# Side-chain swaps in a minibinder against a Maribacter DUF2141 protein

The binder covers a surface of the Maribacter DUF2141 domain-containing protein that is built mostly from loops, where nonpolar side chains and glycines lie among lysines and a few acidic residues. The starting minibinder has 64 residues and meets this surface with two helices and the loop between them.

Target sequence: MNNIFFALFIFFVCFVNAQEQHLSAQINGINSNEGKILYTIFSGKEGFPNDVDKAIKSGKILIENGGASIEIDLPKGEYAIMVFHDEDDNDELKTNWIGMPKEGVGNSNNHKGIPSYKKSVFKLIEDKSIVIELWYM

Starting binder sequence: EEELSEEELEEIKEDFMEDFEELMEQYEKNGGRFPYFGSPPVSLPELILYFFFMFRFYLRKVAQ

Folding the sequences together gives this model.
């Protein structure tokens, strides 16, 4: 009884994982090891770029030796990634008095300017490696 | 000094306005927040300043 349940559980987990593709996103341009990298992944325009409740995934990445990476398995589809360097480790993007970001930001297609889903979206149809370059205003 | 043609300037305006219009659609849905993870709500005057600052940024990134 217990062996057959364990086998069915293992089979179910393996089957679900076979439908996913591995995404590796290397974060470059990190100017210090202070704080962490925050990221948010969207599978559609809704909530992009800043409503984490509409994101399919969000997370925090430790910075090691000036580097960080997002390693995640996702179903085939279209995604957009927003990234910023939380230098103060307060889970918030530091801004100046008019609300402009003071910390590094980036996205999945390295569009510089106003965040745009159209300009950040990429297709994940097989295992994929991308590079996200942080930039500062 | 580098000079932008009228065609280049018009392309920059269109590119900026496309991005800004997309932002405005989400801004209204996202509780009036700037388009960055964790940013606080922003007032209308701050959004207007953001508009002009970002337009200047679009001009600079082409002139580089």

Each round applies one or more swaps to the parent sequence, the best binder found up to that point. All structures and outcomes here are computed predictions, and none has been checked by experiment.

## Round 1

The swaps E to Q at position 1 and F to V at position 37 together rank far lower than the starting design. The variant has no reliable bound model. In the parent, E1 makes no lasting target contact, while the loop residue F37 rests against target F84. A smaller valine may fail to fill that space, although the two swaps are not separated.

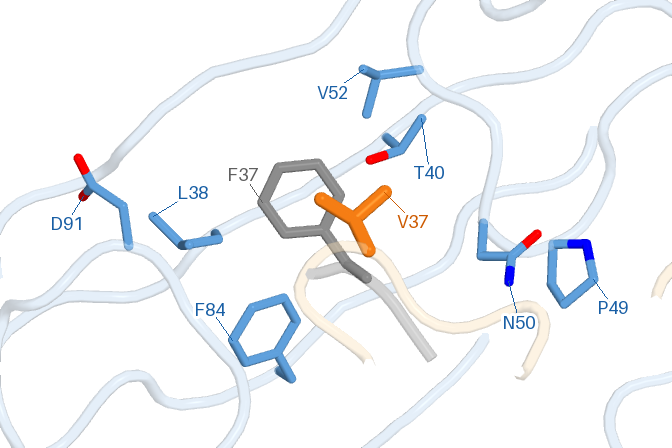
F to V at position 37, overlaid on the parent's pose near target N50 and F84, with the old side chain gray, the new one orange and target residues blue. Each close-up shows one of several predicted models, with close polar atoms joined by dashes; the text follows the consensus of the predictions, so the two can differ.

## Round 2

With Q to H at position 26, N to H at position 30 and F to P at position 37, the design comes out ahead in the prediction. H26 trades glutamine's hydrogen bonds to the backbone of target K45 and G47 for light contact with F48 and N50, and H30 just reaches target D51. P37 keeps the contact with target F84, adds N50, E92 and L93, and forms a backbone-to-backbone hydrogen bond with L93. Proline's ring may hold the loop in a suitable shape, but the gain belongs to the swaps as a group. All three enter the parent sequence.

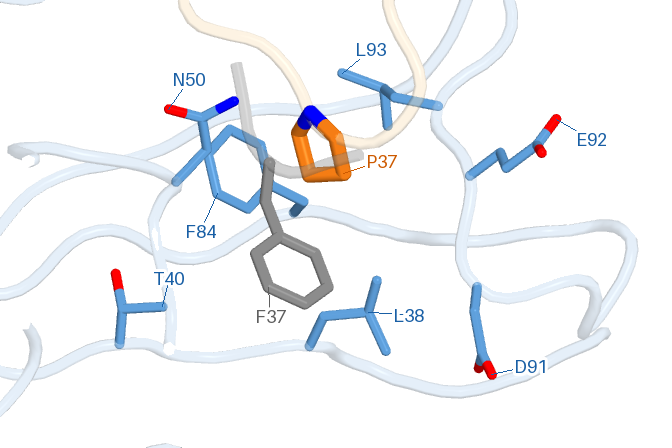
F to P at position 37, beside target N50, F84, E92 and L93.

## Round 3

Swapping L to M at position 23 makes the modelled interaction weaker. Both side chains reach from the first helix to target I114. Binder F51 now also meets I114, but F20 loses it, Y36 loses target L93, and K61 loses its hydrogen bond to the target K112 backbone. The longer, more flexible methionine may unsettle the surrounding packing, and leucine is retained.

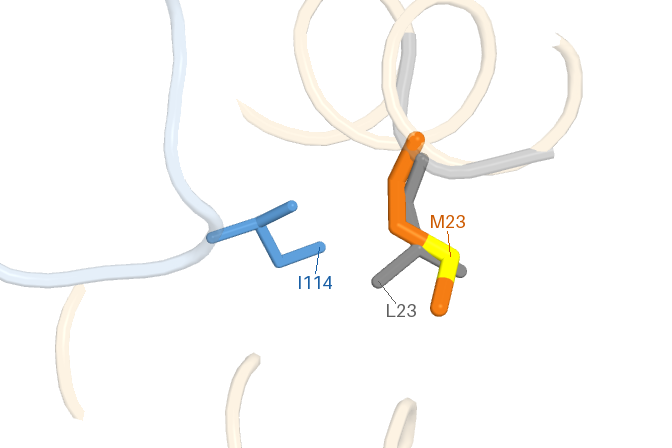
L to M at position 23, next to target I114.

## Round 4

The combination of E to Q at position 18 and P to V at position 37 scores far below the parent sequence. No trustworthy placement on the target emerges. Glutamine lacks the charge for E18's salt bridge to target K118, and valine lacks the ring that P37 sets against target F84 and L93. Either loss could be responsible.

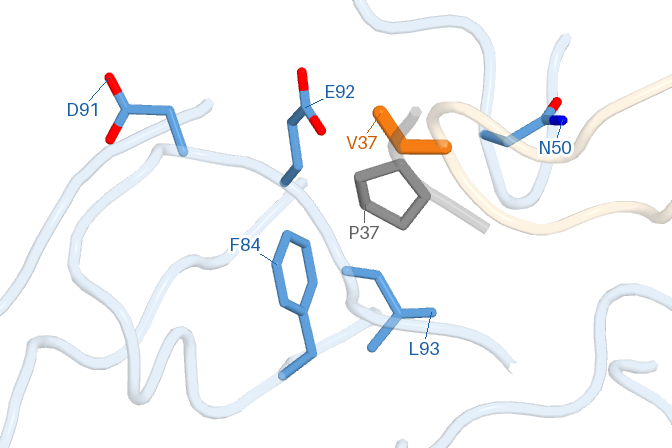
P to V at position 37, with target N50, F84, E92 and L93.

## Round 5

Changing F to N at position 34 is heavily disfavored by the calculation. In the parent, this loop phenylalanine lies against target G99, where the lack of a side chain leaves the backbone accessible. A small polar asparagine plausibly covers that spot poorly, though the variant's position is too uncertain to show new contacts.

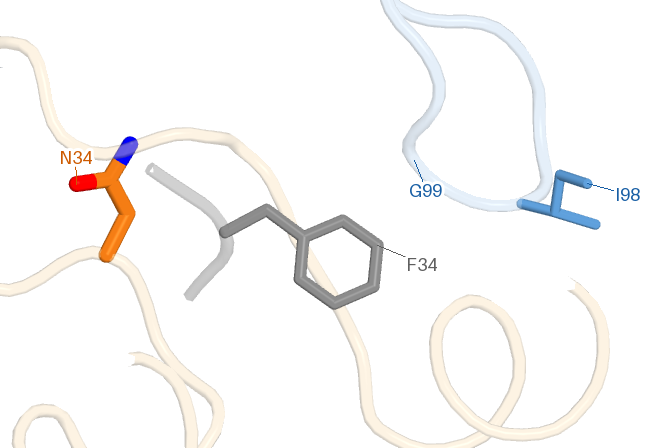
F to N at position 34, superimposed on the parent's pose beside target I98 and G99.

## Round 6

The swap E to Q at position 46 ranks higher. This second-helix residue still lies against target I98 and now forms a hydrogen bond to the backbone of target W97. Unlike a charged glutamate, glutamine can donate a hydrogen bond, and its neutral amide is probably easier to accommodate beside these nonpolar residues. Q46 is carried forward.

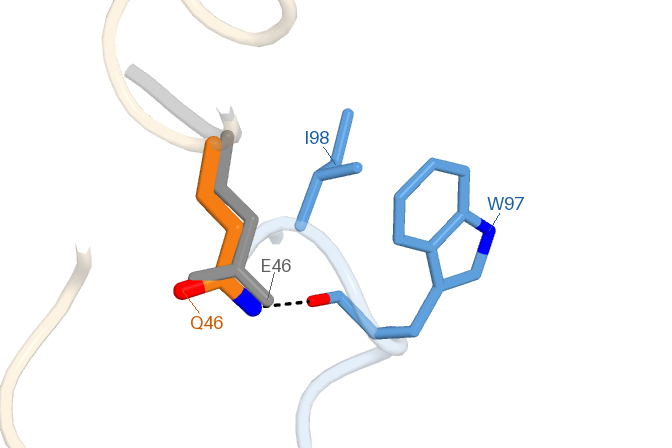
E to Q at position 46, alongside target W97 and I98.

## Round 7

Combining F to Y at position 20, P to A at position 35 and P to A at position 37 leaves the design far behind in the prediction. The complex cannot be modelled with confidence. In the parent, F20 meets target I114, P35 meets target P49 and P115, and P37 sits by target F84 and L93. Removing both prolines may loosen the loop, and tyrosine's hydroxyl may be costly to bury, but their shares are unknown.

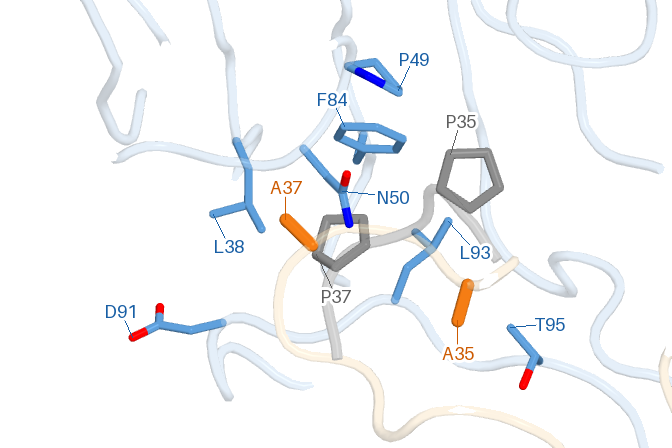
P to A at positions 35 and 37, overlaid on the parent's pose near target P49, N50, F84 and L93.

## Round 8

A variant with F to T at position 20, M to Y at position 54 and F to D at position 57 ranks much lower. It yields no dependable bound arrangement. The original residues cover a largely nonpolar patch: F20 contacts target I114, M54 contacts target G113, I114 and M137, and F57 contacts target K112, G113 and W135. Threonine and aspartate offer less nonpolar surface and tyrosine adds bulk, so any of them could spoil the fit.

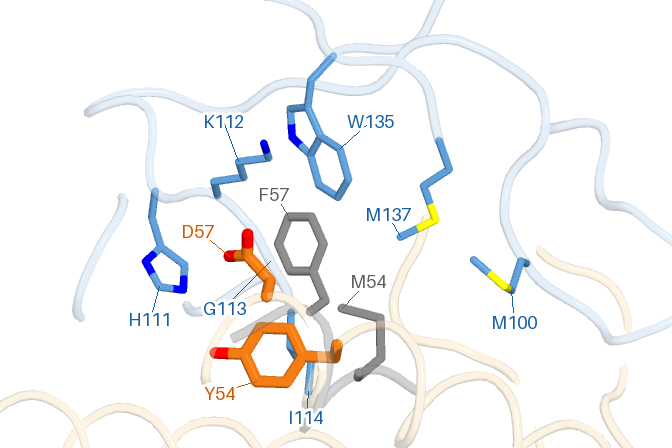
M to Y at position 54 and F to D at position 57, with target G113, I114, W135 and M137.

## Round 9

With D to E at position 15, the design scores below the parent sequence. This first-helix acid keeps its salt bridge to target K119 and adds a hydrogen bond to it from the binder backbone, while binder E18 stops packing against target K118. The longer side chain may disturb its neighbors, but the contacts do not clearly explain the decline.

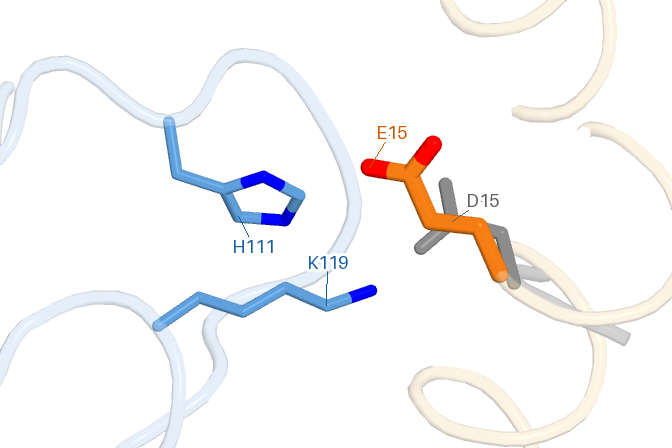
D to E at position 15, near target H111 and K119.

## Round 10

Made alone, the swap P to V at position 37 weakens the modelled interaction. Proline's packing against target L38, F84, E92 and L93 disappears, as does its backbone bond to L93. Valine instead touches target D51 and bonds through its backbone to N50. Binder P35 also loses target P115, and Y36 loses its backbone bond to target N50, suggesting that the loop seats differently without this proline.

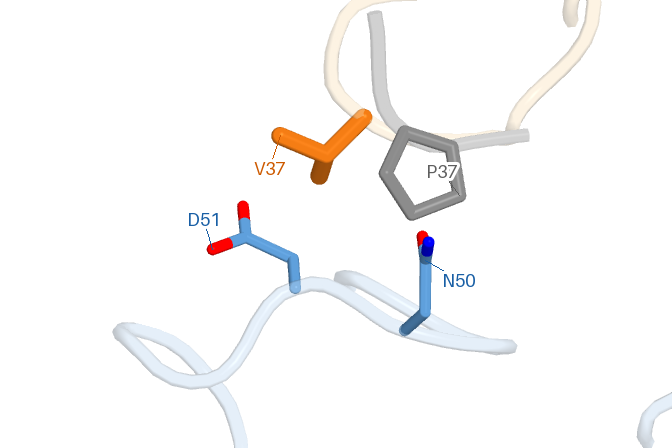
P to V at position 37, with the old binder laid onto the new pose beside target N50 and D51.

## Round 11

The swap Y to Q at position 50 comes out far behind in the prediction. Tyrosine extends from the second helix to target M100 and I114. Glutamine keeps M100 and hydrogen-bonds to the backbone of target I98 and G99, but no longer reaches I114. Binder F20 also loses I114 and F34 loses G99, although H26 gains contacts around target F48. The new polar bonds apparently cannot replace an aromatic ring spanning nonpolar side chains.

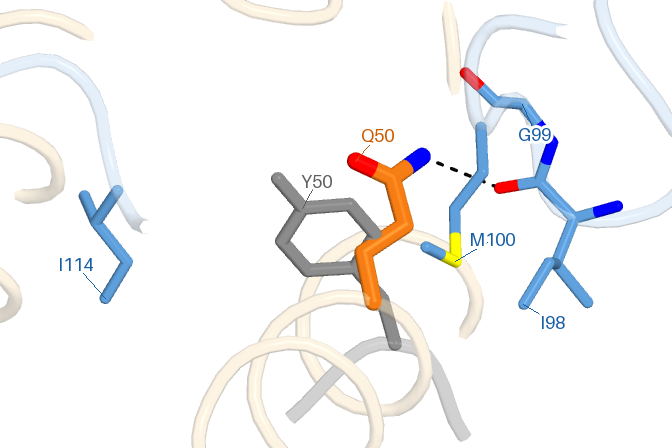
Y to Q at position 50, among target I98, G99, M100 and I114.

## Round 12

Together, D to N at position 15 and D to A at position 19 are strongly disfavored by the calculation. Where the variant would sit is unresolved. Both parent aspartates form salt bridges with target K119, and D19 also hydrogen-bonds to target H111 and lies against I114. Taking away the negative charge around K119 is a likely cause, though neither swap is tested alone.

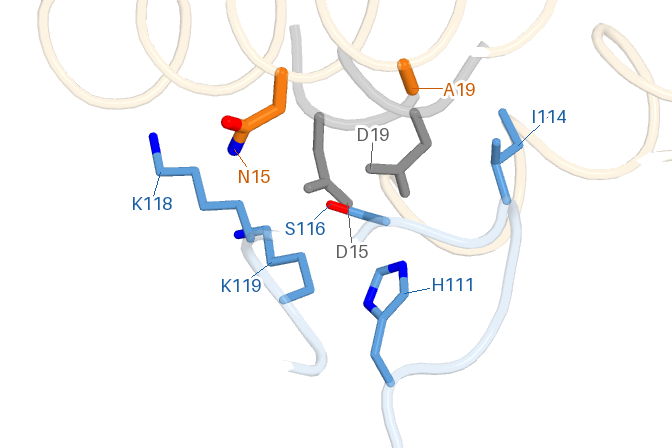
D to N at position 15 and D to A at position 19, with target H111, I114 and K119.

## Round 13

Pairing G to Y at position 38 with Q to R at position 46 ranks far lower. Where the loop glycine only grazes target E92, tyrosine presses against D91 and E92, and neighboring binder P37 loses target L38 and E92. Arginine keeps glutamine's contacts and adds packing on target W97. Tyrosine may crowd the loop, or arginine's charge may suit its nonpolar surroundings poorly; this round cannot distinguish the two.

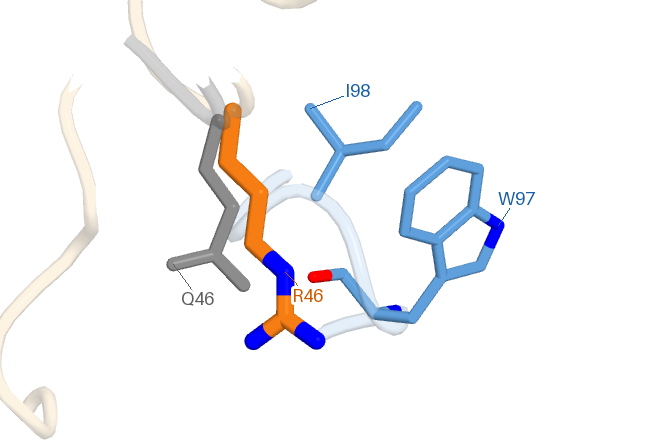
Q to R at position 46, beside target W97 and I98.

## Round 14

The set of D to E at position 15, H to N at position 26 and F to M at position 34 scores below the parent sequence. E15 retains the salt bridge to target K119, N26 hydrogen-bonds to target N50 and the F48 backbone, and M34 still covers target G99 while its backbone bonds to N50. However, binder D19 and F20 both lose their packing on target I114. That loss may outweigh the new bonds, and E15 is already disfavored alone in round 9.

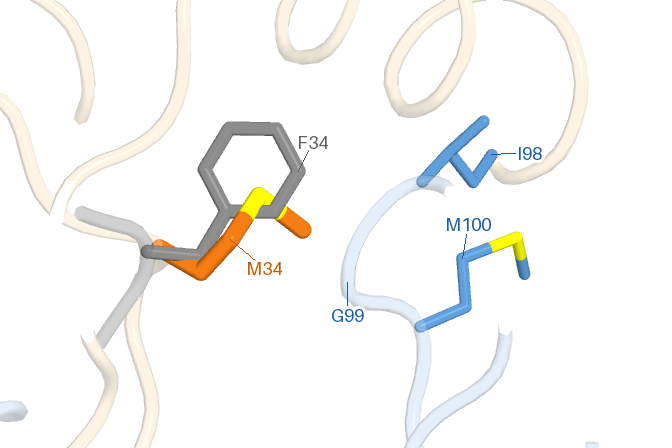
F to M at position 34, near target I98, G99 and M100.

## Round 15

With F to M at position 34 and K to E at position 61, the modelled interaction gets stronger. M34 only brushes target N50 and G99. Near the end of the second helix, E61 forms a salt bridge with target K112 in place of lysine's hydrogen bond to that residue's backbone. Elsewhere, binder Y36 gains target T95, while Y58 loses target G113 and I114. Replacing like charges with opposite ones is a plausible source of the gain, though E61 is not tested alone. Both swaps join the parent sequence.

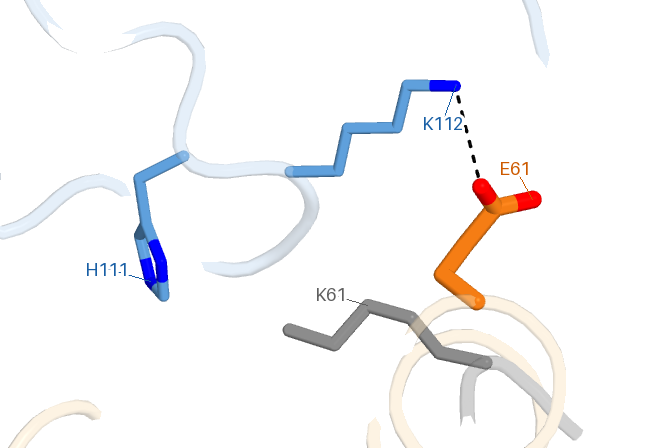
K to E at position 61, next to target H111 and K112.

## Round 16

In the updated parent sequence, P to V at position 37 ranks lower. This time valine preserves the contacts with target N50 and F84 and the backbone bond to L93, but loses L38 and E92. Binder E22 also loses its bond to the target K118 backbone. Proline's advantage therefore seems to go beyond the L93 bond, perhaps to fuller packing or a stiffer loop.

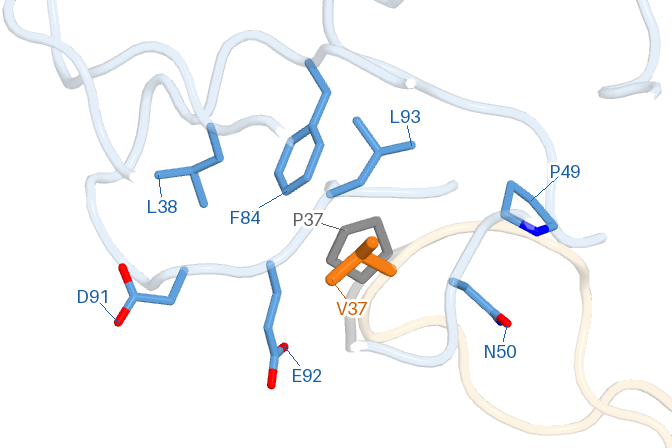
P to V at position 37, among target L38, N50, F84, E92 and L93.

## Round 17

Swapping V to I at position 42 leaves the ranking about level. The loop valine skims target I98 and G99, whereas isoleucine makes fuller contact with I98. This peripheral site appears to accept the extra carbon without benefit, and the parent keeps valine.

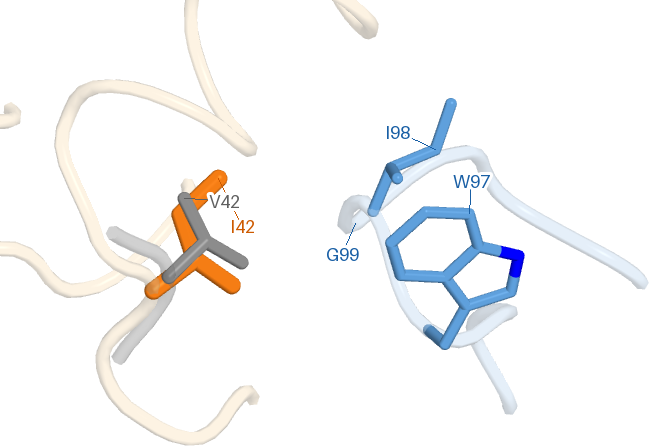
V to I at position 42, near target W97, I98 and G99.

## Round 18

A variant carrying S to T at position 5, D to E at position 15 and P to V at position 37 scores far below the parent sequence. Neither residue at position 5 engages the target consistently. E15 loses the backbone bond to target K119 and only grazes it and H111, while V37 again gives up target L38 and E92. The swaps at 15 and 37 are each disfavored alone, so their costs may accumulate here.

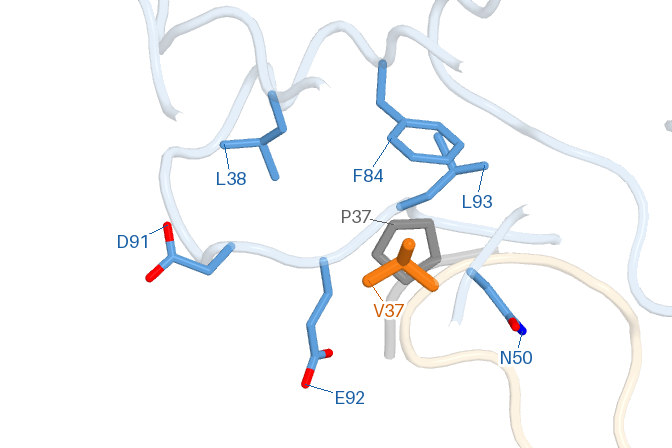
P to V at position 37, shown with target L38, N50, F84 and E92.

## The final design and what the target favors

The best design is the one from round 15, which ranks far higher than the start and has a confidently predicted interface. It carries H26, H30 and P37 from round 2, Q46 from round 6, and M34 and E61 from round 15.

Final binder sequence: EEELSEEELEEIKEDFMEDFEELMEHYEKHGGRMPYPGSPPVSLPQLILYFFFMFRFYLREVAQ

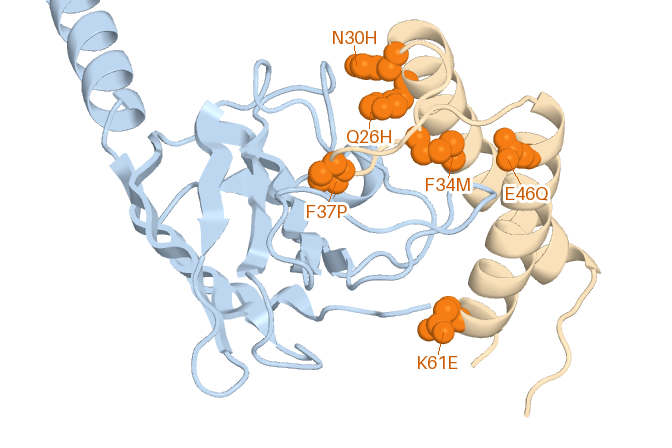
The whole final complex, with the target pale blue, the binder pale orange and side chains that differ from the start as orange spheres.

The predictions favor a nonpolar core over target M100, I114, W135 and M137, supplied by binder F16, F20, L23, Y50, F53, M54 and F57. Single swaps support tyrosine over glutamine at position 50 and leucine over methionine at 23; evidence for the rest comes from contacts or combined swaps. Around this core, the favored design sets acids against target lysines: D15 and D19 by K119, E18 by K118 and E61 by K112. At position 15, the shorter aspartate is preferred to glutamate.

In the binder loop, the calculation favors proline at 37, seated against target L38 and F84 and bonded to the L93 backbone, with P35 and Y36 packing alongside. Position 34 appears to need a sizeable nonpolar residue such as phenylalanine or methionine, while 42 accepts valine or isoleucine. On the second helix, neutral glutamine at 46 suits target W97 and I98.

The predictions argue against valine at 37 and asparagine at 34. From combined swaps only, they also argue against neutralizing the acids at 15 and 19, or pairing a bulky residue at 38 with arginine at 46. Above all, they favor keeping target I114 well covered, even when a swap offers new hydrogen bonds in exchange.